Designing a nanobody against an Rpr2-like protein

A phenylalanine sits on a helix at the heart of our site, with other hydrophobic side chains nearby and charged ones around them. It belongs to our target, the ribonuclease P protein subunit Rpr2-like from the oyster family, Ostreidae. The structures here are modelled, so read every effect on binding as a prediction rather than a measurement.

Target: MRKGVAAVEKRISYLFQLAHLCITSKDVDKDMCRYHVRNLKRISKKNVIRLHPDIKRKLCKHCDLLLYAGITAKVRVSKRPQRAVNVQCIECKSVKKYPCTNPEYKLWIEKCQDGKE

Starting nanobody: QVQLVESGGGLVQPGGSLRLSCAASGFTFSFYNMAWFRQAPGKEREGVSWLNLLFGRITYVDSVKDRFTISRHNANNTVYLQMNMLKPEDTAIYYCAASPIVNDYRGPDGFDYWGQGTQVTVSS

Backbone model:
Amino acid sequence: MRKGVAAVEKRISYLFQLAHLCITSKDVDKDMCRYHVRNLKRISKKNVIRLHPDIKRKLCKHCDLLLYAGITAKVRVSKRPQRAVNVQCIECKSVKKYPCTNPEYKLWIEKCQDGKE
Amino acid sequence: QVQLVESGGGLVQPGGSLRLSCAASGFTFSFYNMAWFRQAPGKEREGVSWLNLLFGRITYVDSVKDRFTISRHNANNTVYLQMNMLKPEDTAIYYCAASPIVNDYRGPDGFDYWGQGTQVTVSS
Repeated sequence: MRKGVAAVEKRISYLFQLAHLCITSKDVDKDMCRYHVRNLKRISKKNVIRLHPDIKRKLCKHCDLLLYAGITAKVRVSKRPQRAVNVQCIECKSVKKYPCTNPEYKLWIEKCQDGKE
Repeated sequence: QVQLVESGGGLVQPGGSLRLSCAASGFTFSFYNMAWFRQAPGKEREGVSWLNLLFGRITYVDSVKDRFTISRHNANNTVYLQMNMLKPEDTAIYYCAASPIVNDYRGPDGFDYWGQGTQVTVSS
């Protein structure tokens, strides 16, 4: 394990927590959320630390807002050209499509059993 | 109010399988460090499996490696422990634990939230 990797990961975790709090508190602060997300992305890239794909999907690529369904993101299902989950950032209106590649797979939800091990 | 609720425990014969579930609710922030611990009668609580949700890393204690599998369901905040090839020495109360901040400490003191536990008994 590289020196300082644990400390960098703790910092990324902390920044993600702060971004989450910025949009889940009663006084939503989208600018501060973006600030924390931009910082965690910078640190992640500098240290070559990759976030889990599920976490990366929660970060808007266009405006760096943390995407939270019902607050900062609209989630819809489309069937064409293939079955997919559409996530739209309510701030910049960009849409990201996530195809459903397994017919037994419930929309964008991963199976919770042995099929993915 | 943060709650972790375990389920899926029970009585099983040696060589059998069980799947434990841990449903998490009531938090206003994301958990990034989740784990399963177990405690046999008269023994200290010991870690079984650890899941870093932010970076996607999984670790197992050596005694359960290749027999137990930790996983999660993204949409409903549920973590699972699939236990195969169960042995009498796996008999214990199994606890789900969580921390909102990632750290490398894998002992019980590194976790802020705990479930009530679910009993697993392996005997013929």

Numbering runs sequentially along each chain, with no antibody scheme. At the start, the binder's CDR2 lays L54 and F55 against the target's hydrophobic patch and pairs R57 with target E9. Framework R72 and N74 meet target D54, and V102 of CDR3 rests on target S13. Each mutant is built from, and compared with, the best design so far, which we call the baseline. Every swap is in the binder.

1. Is L54A, in CDR2, bad news for predicted binding? Result: Yes, it suffers, and we keep the baseline. The leucine fits against target I12, S13, F16, L51 and I55, while its backbone hydrogen-bonds to that of target H52. With alanine, no reliable complex emerges. A lone methyl group probably fills too little of this hydrophobic patch.

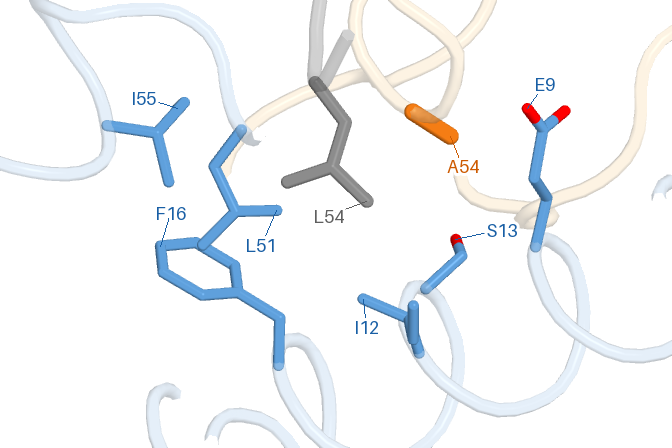
L54A laid onto the baseline pose near target I12, F16 and I55, with the old side chain gray, the new one orange and target residues blue. In every panel, a dashed line is a polar contact in that particular model; the text counts only contacts that most of the models share.

2. How should we classify L53Y, in CDR2: predicted to enhance affinity, reduce it or leave it alone? Result: About neutral, so it is not kept. The leucine only grazes target H52 and I55. Tyrosine lies against both, contacts and hydrogen-bonds to target D54, and the pose shifts. Extra contacts, then, need not add up to a better design.

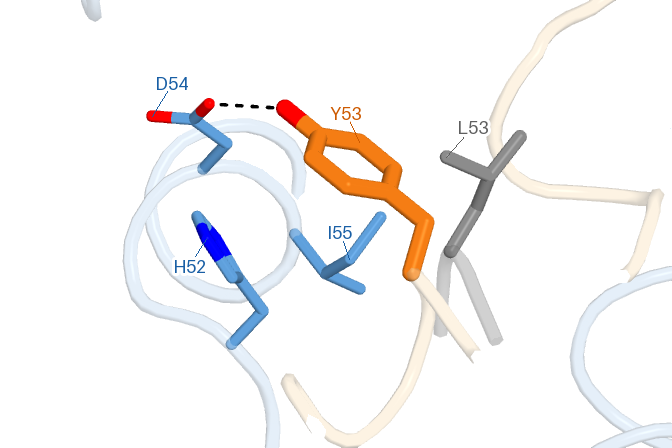
L53Y beside target H52, D54 and I55.

3. Would combining Y32W in CDR1 with I101P in CDR3 give us a better predicted binder? Result: No, a worse one, and the baseline stays. Binder Y32 has no lasting contact with the target, and I101 just brushes target S13. The mutant cannot be placed with confidence. Those sparse contacts do not explain the loss, and this pair alone cannot tell us which swap is responsible.

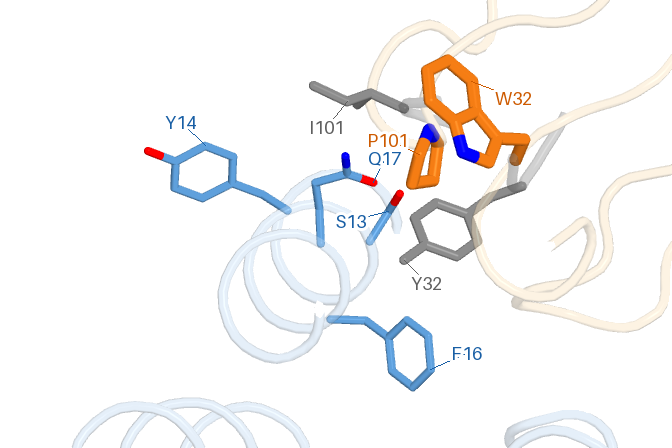
Y32W and I101P laid onto the baseline pose near target S13, Y14, F16 and Q17.

4. True or false: with I101P alone, the binder is predicted to bind less well than the baseline. Result: False; predicted binding improves, and this becomes the baseline. Where isoleucine skimmed target S13, the proline's backbone hydrogen-bonds to it, and the residue nestles against target Q17. The pose shifts, bringing binder T28 to target H20 and binder N74 to target L107 and E110. Proline restricts the backbone, so it may hold CDR3 in a useful shape. The previous loss now points to Y32W, at least in that pairing.

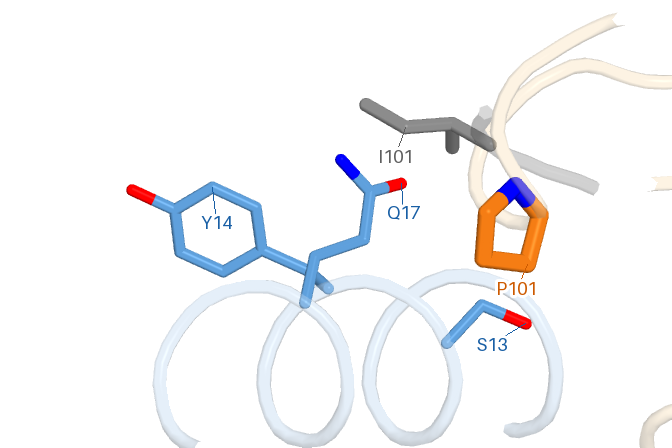
I101P beside target S13, Y14 and Q17.

5. Does G56S in CDR2, together with P101L, match, exceed or fall short of the baseline's predicted binding? Result: It falls far short, and both are dropped. Binder G56 hardly reaches target H52, while P101 engages target S13 and Q17; the mutant has no dependable pose. Glycine permits unusual backbone angles and proline restricts them, so either swap could reshape a loop.

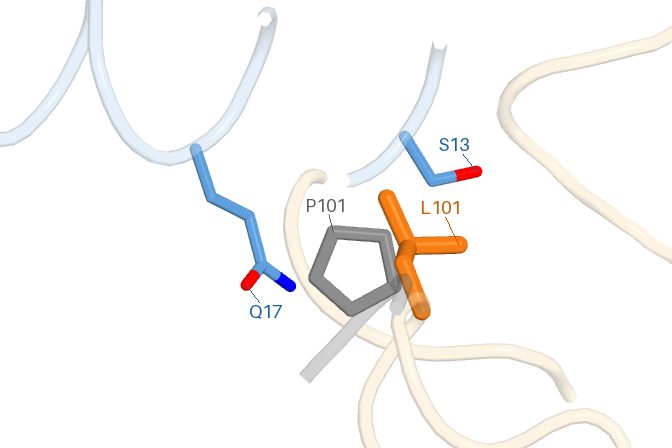
P101L beside target S13 and Q17.

6. Does V102E, in CDR3, spell trouble for predicted binding? Result: Yes, serious trouble, so valine stays. In the baseline it leans on target Y14, whereas glutamate yields no trustworthy complex. Target K10 is nearby, but a possible salt bridge is apparently poor compensation for putting a charge against an aromatic ring.

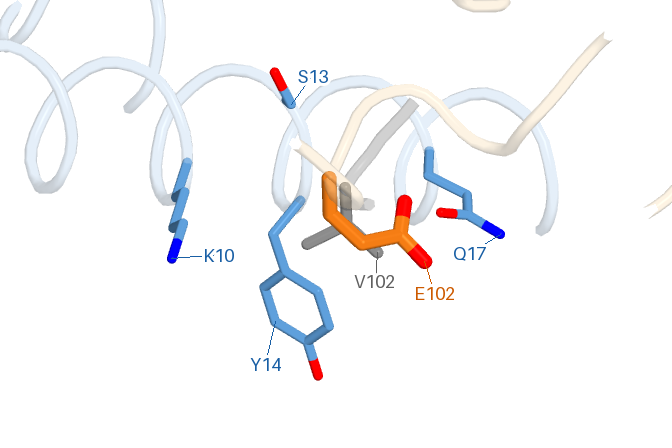
V102E among target K10, S13, Y14 and Q17.

7. Is L54V predicted to be affinity-enhancing, affinity-reducing or neutral? Result: Affinity-enhancing, and we carry it forward. Valine keeps the contacts with target S13 and F16 and the backbone hydrogen bond to target H52, but gives up target I55. Binder L53 now settles against target I55 and F16, and binder F31 reaches target Y68. Recall the alanine: valine may be large enough to fill the spot, yet compact enough to let its neighbours approach.

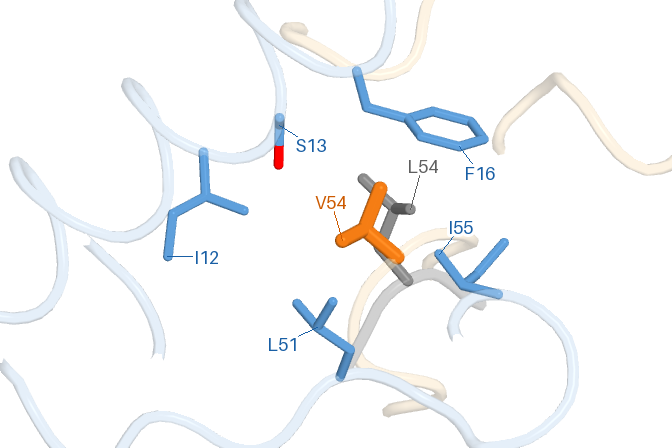
L54V among target I12, S13, F16, L51 and I55.

8. Should we expect a better binder from R57T, in CDR2? Result: No, a far worse one, so arginine stays. It forms a salt bridge with target E9, and with threonine the model finds no convincing pose. Threonine is short and uncharged, and since this is the only swap, the lost charge pair is the likely cause.

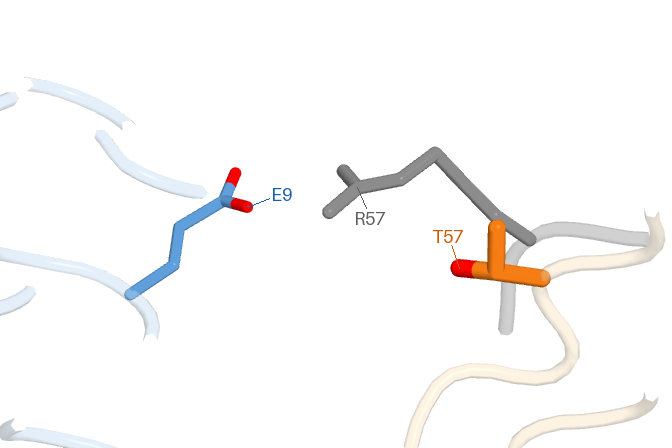
R57T laid onto the baseline pose beside target E9.

9. True or false: L53W with V54F lowers predicted binding. Result: True, and by a wide margin; neither is kept. Binder L53 lies against target F16 and I55, and V54 against target S13 and F16. With two large rings there, no credible complex forms. Crowding is plausible, though we cannot assign it to one swap, and tyrosine was tolerated at binder position 53 earlier.

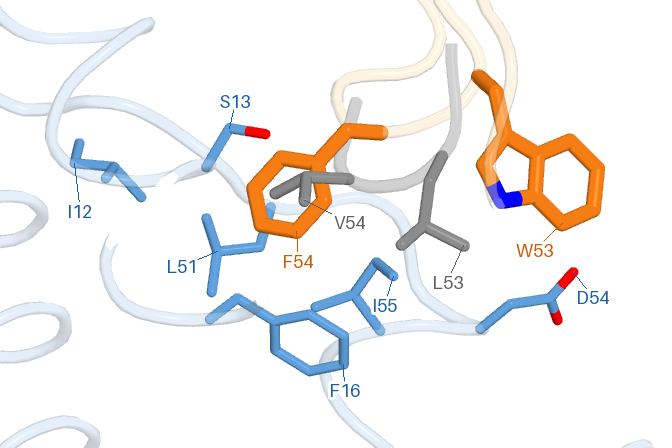
L53W and V54F near target S13, F16, L51 and I55.

10. Where does F55L in CDR2, paired with V102K, land in predicted binding: above, level with or below the baseline? Result: Far below, and the baseline holds. Binder F55 spans target E9, I12, I49 and L51. Binder V102 by now touches target K10, Y14 and Q17, with a backbone hydrogen bond to Q17. The mutant's placement is uncertain. Leucine offers less surface than the ring, and lysine brings positive charge near target K10; either could hurt.

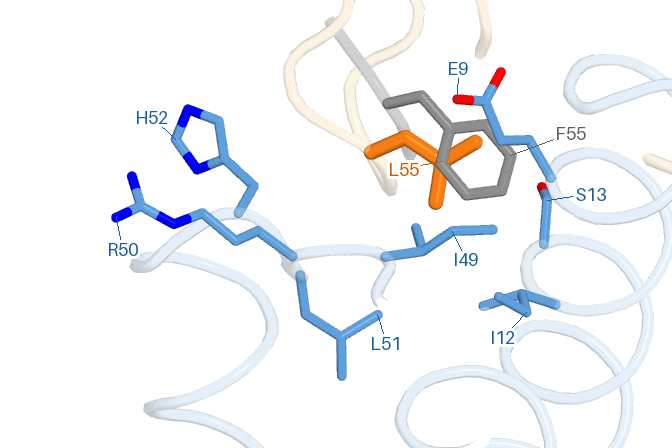
F55L near target E9, I12, I49 and L51.

11. Is F31E, in CDR1, bad news for predicted binding? Result: Yes, very bad, and phenylalanine stays. Its ring sits among target F16, H20, K58, L66 and Y68, and glutamate leaves no reliable pose. Despite the lysine, this pocket is largely aromatic and hydrophobic, so a carboxylate would probably lose its surrounding water for little return.

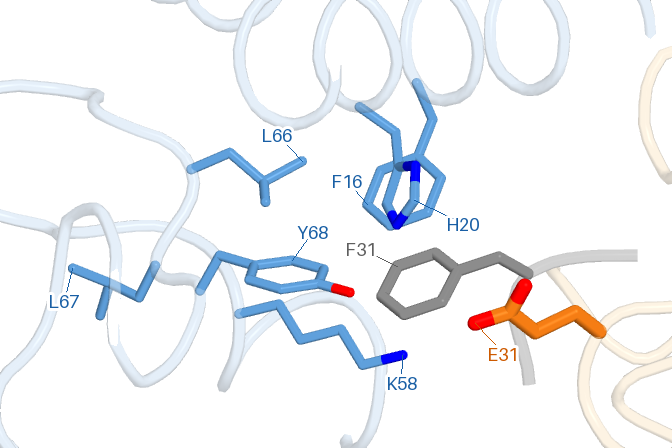
F31E among target F16, H20, K58, L66 and Y68.

12. Classify T28N in CDR1 plus L53V: is predicted affinity enhanced, reduced or unchanged? Result: Enhanced, and both swaps enter the baseline. Binder T28 hydrogen-bonds to target Y68, which asparagine only brushes. Binder L53 rests on target F16 and I55, whereas valine merely skims target H52 and I55. Elsewhere, binder R72 regains its salt bridge and N74 its hydrogen bond to target D54, while binder N74 and A75 lose backbone hydrogen bonds to target E110. The gain may come from that framework exchange, but neither swap can claim it alone.

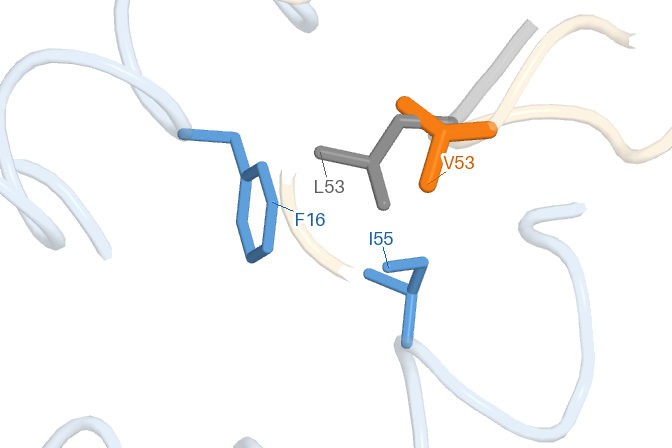
L53V beside target F16 and I55.

13. Would F27G, in CDR1, give us a better predicted binder? Result: No, a much worse one, so it is dropped. Neither residue holds a steady contact with the target. Yet the pose shifts: binder N28 meets target Y68, P100 meets target Q17, and P101 leaves target S13. Direct contacts cannot explain this; perhaps the phenylalanine supports CDR1 from within the nanobody.

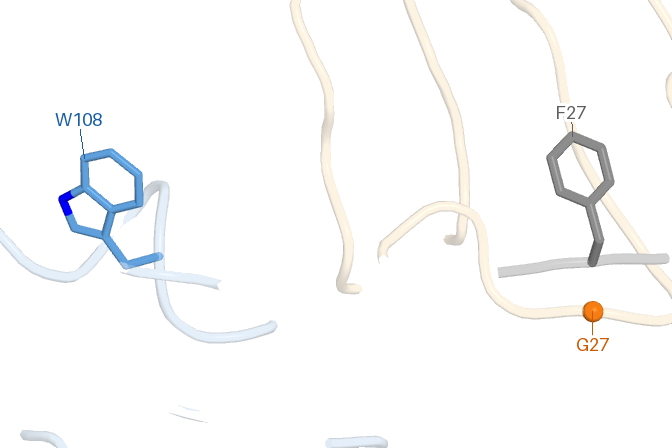
F27G with target W108.

14. True or false: S30A in CDR1 with G56N is expected to weaken binding. Result: True, severely, and we keep neither. Binder S30 hydrogen-bonds to target K58, and G56 has only a glancing contact with target H52. The mutant cannot be docked with confidence. Alanine lacks the hydroxyl, and asparagine may disturb the CDR2 turn, but we cannot separate the two effects.

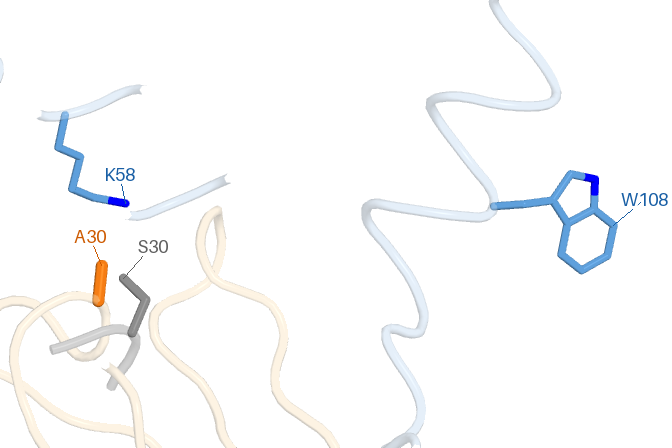
S30A with target K58 and W108.

15. Does N28T with V102F retain, exceed or fall short of the baseline's predicted binding? Result: It falls short, and the baseline stands. Either residue at binder position 28 only grazes target Y68. Phenylalanine keeps valine's contacts with target K10 and Y14 and the backbone hydrogen bond to target Q17, but loses the packing against Q17. The pose moves, and binder P101 and D104 lose their packing against target S13 and K10, respectively. The ring may be displacing CDR3, though the other swap could contribute.

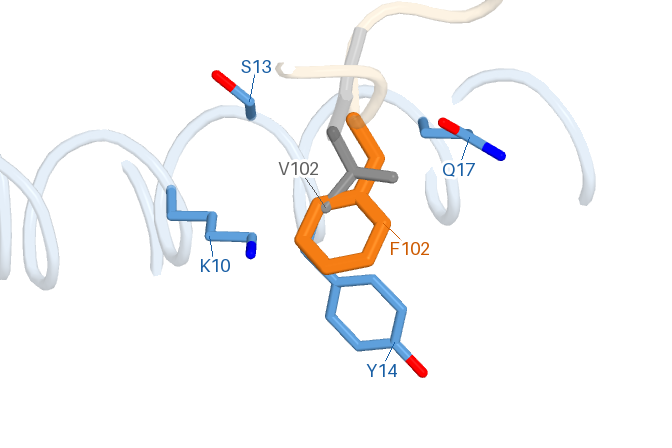
V102F among target K10, S13, Y14 and Q17.

16. Do F31Y and P101L together harm predicted binding? Result: Yes, greatly, and both are discarded. Binder F31 occupies the pocket by target F16 and Y68, and P101 lies along target S13, F16 and Q17. No dependable complex remains. The added hydroxyl may fit poorly, but P101L also appeared in an earlier losing pair, so tyrosine cannot be singled out.

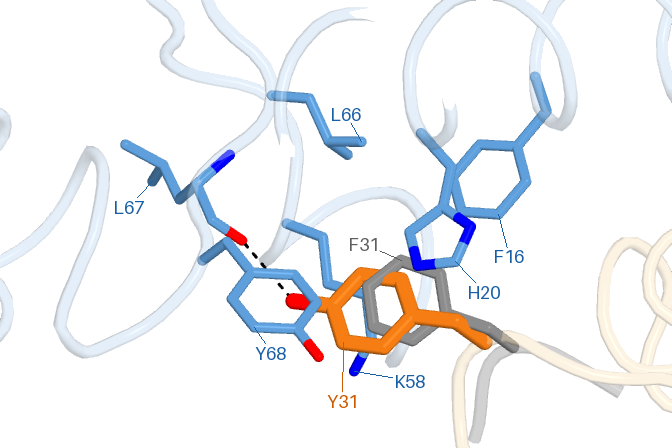
F31Y among target F16, H20, K58, L66 and Y68.

17. Is F27Y with P101L predicted to enhance affinity, reduce it or be neutral? Result: It reduces it sharply, so neither is kept. Tyrosine just reaches target A69, where phenylalanine had no steady partner. Leucine trades proline's fit along target S13, F16 and Q17 for a faint touch on Q17. In the shifted pose, binder V102 leaves target K10 and Q17 for S13, while binder N28 and V53 meet target Y68 and I55. The disrupted CDR3 suggests that proline organizes this loop, although P101L is never tested alone.

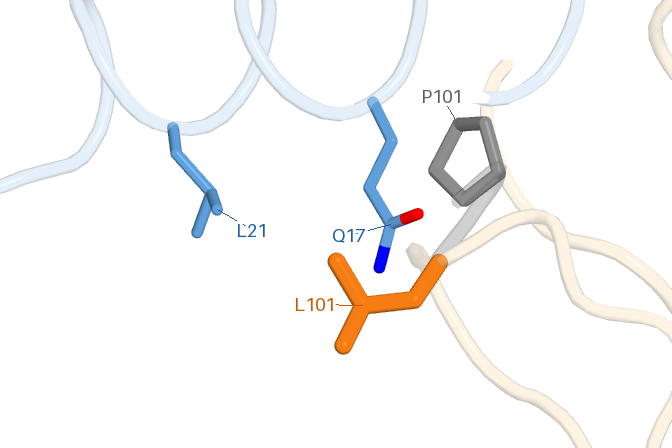
P101L near target Q17 and L21, with the baseline binder laid onto the mutant's pose.

18. Would F55R with D104Q, in CDR3, be predicted to bind better? Result: No, far worse, and the baseline is unchanged. Binder F55 covers target E9, I12, I49 and L51, and D104 forms a salt bridge with target K10. The mutant finds no convincing pose. One swap puts charge on a mostly hydrophobic surface and the other removes a charge pair, so either could be responsible.

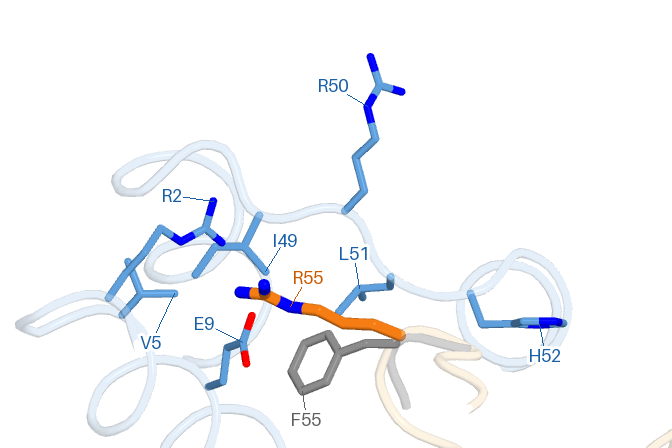
F55R laid onto the baseline pose near target E9, I49 and L51.

The best design overall is the mutant from trial 12, carrying T28N, L53V, L54V and I101P. It is predicted to bind far better than the start, with a confidently modelled interface.

Final nanobody: QVQLVESGGGLVQPGGSLRLSCAASGFNFSFYNMAWFRQAPGKEREGVSWLNVVFGRITYVDSVKDRFTISRHNANNTVYLQMNMLKPEDTAIYYCAASPPVNDYRGPDGFDYWGQGTQVTVSS

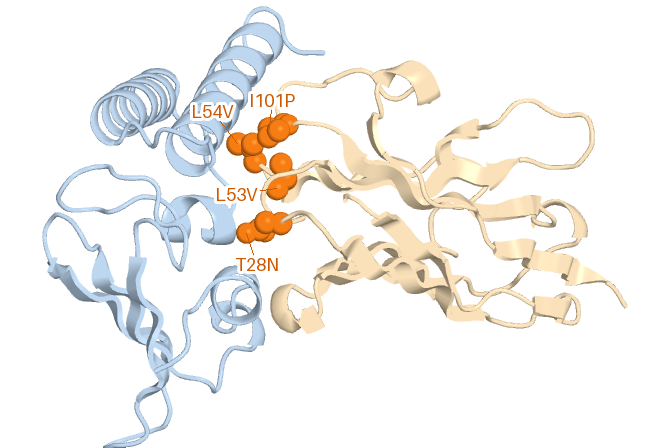
The final complex, with the target pale blue, the binder pale orange and side chains that differ from the start as orange spheres.

So what does this target want? The predictions favor a hydrophobic centre built around target F16. On the binder, that means phenylalanine at 31 for the pocket lined by target H20, L66 and Y68, valine at 54 with its backbone bonded to target H52, and phenylalanine at 55 over target I12, I49 and L51. In CDR3 they favor proline at 101 and a compact, uncharged valine at 102, against the helix bearing target S13, Y14 and Q17.

Around that centre, the favored design supplies polar partners: binder R57 for target E9, D104 for target K10, R72 and N74 for target D54, and S30 for target K58. Of these, only R57 is tested alone.

The predictions argue against negative charge at binder position 31 or 102, alanine at 54 and paired bulky rings at 53 and 54. They also favor leaving binder F27 in place and, on the weaker evidence of paired swaps, Y32 and G56, even though these residues hardly meet the target.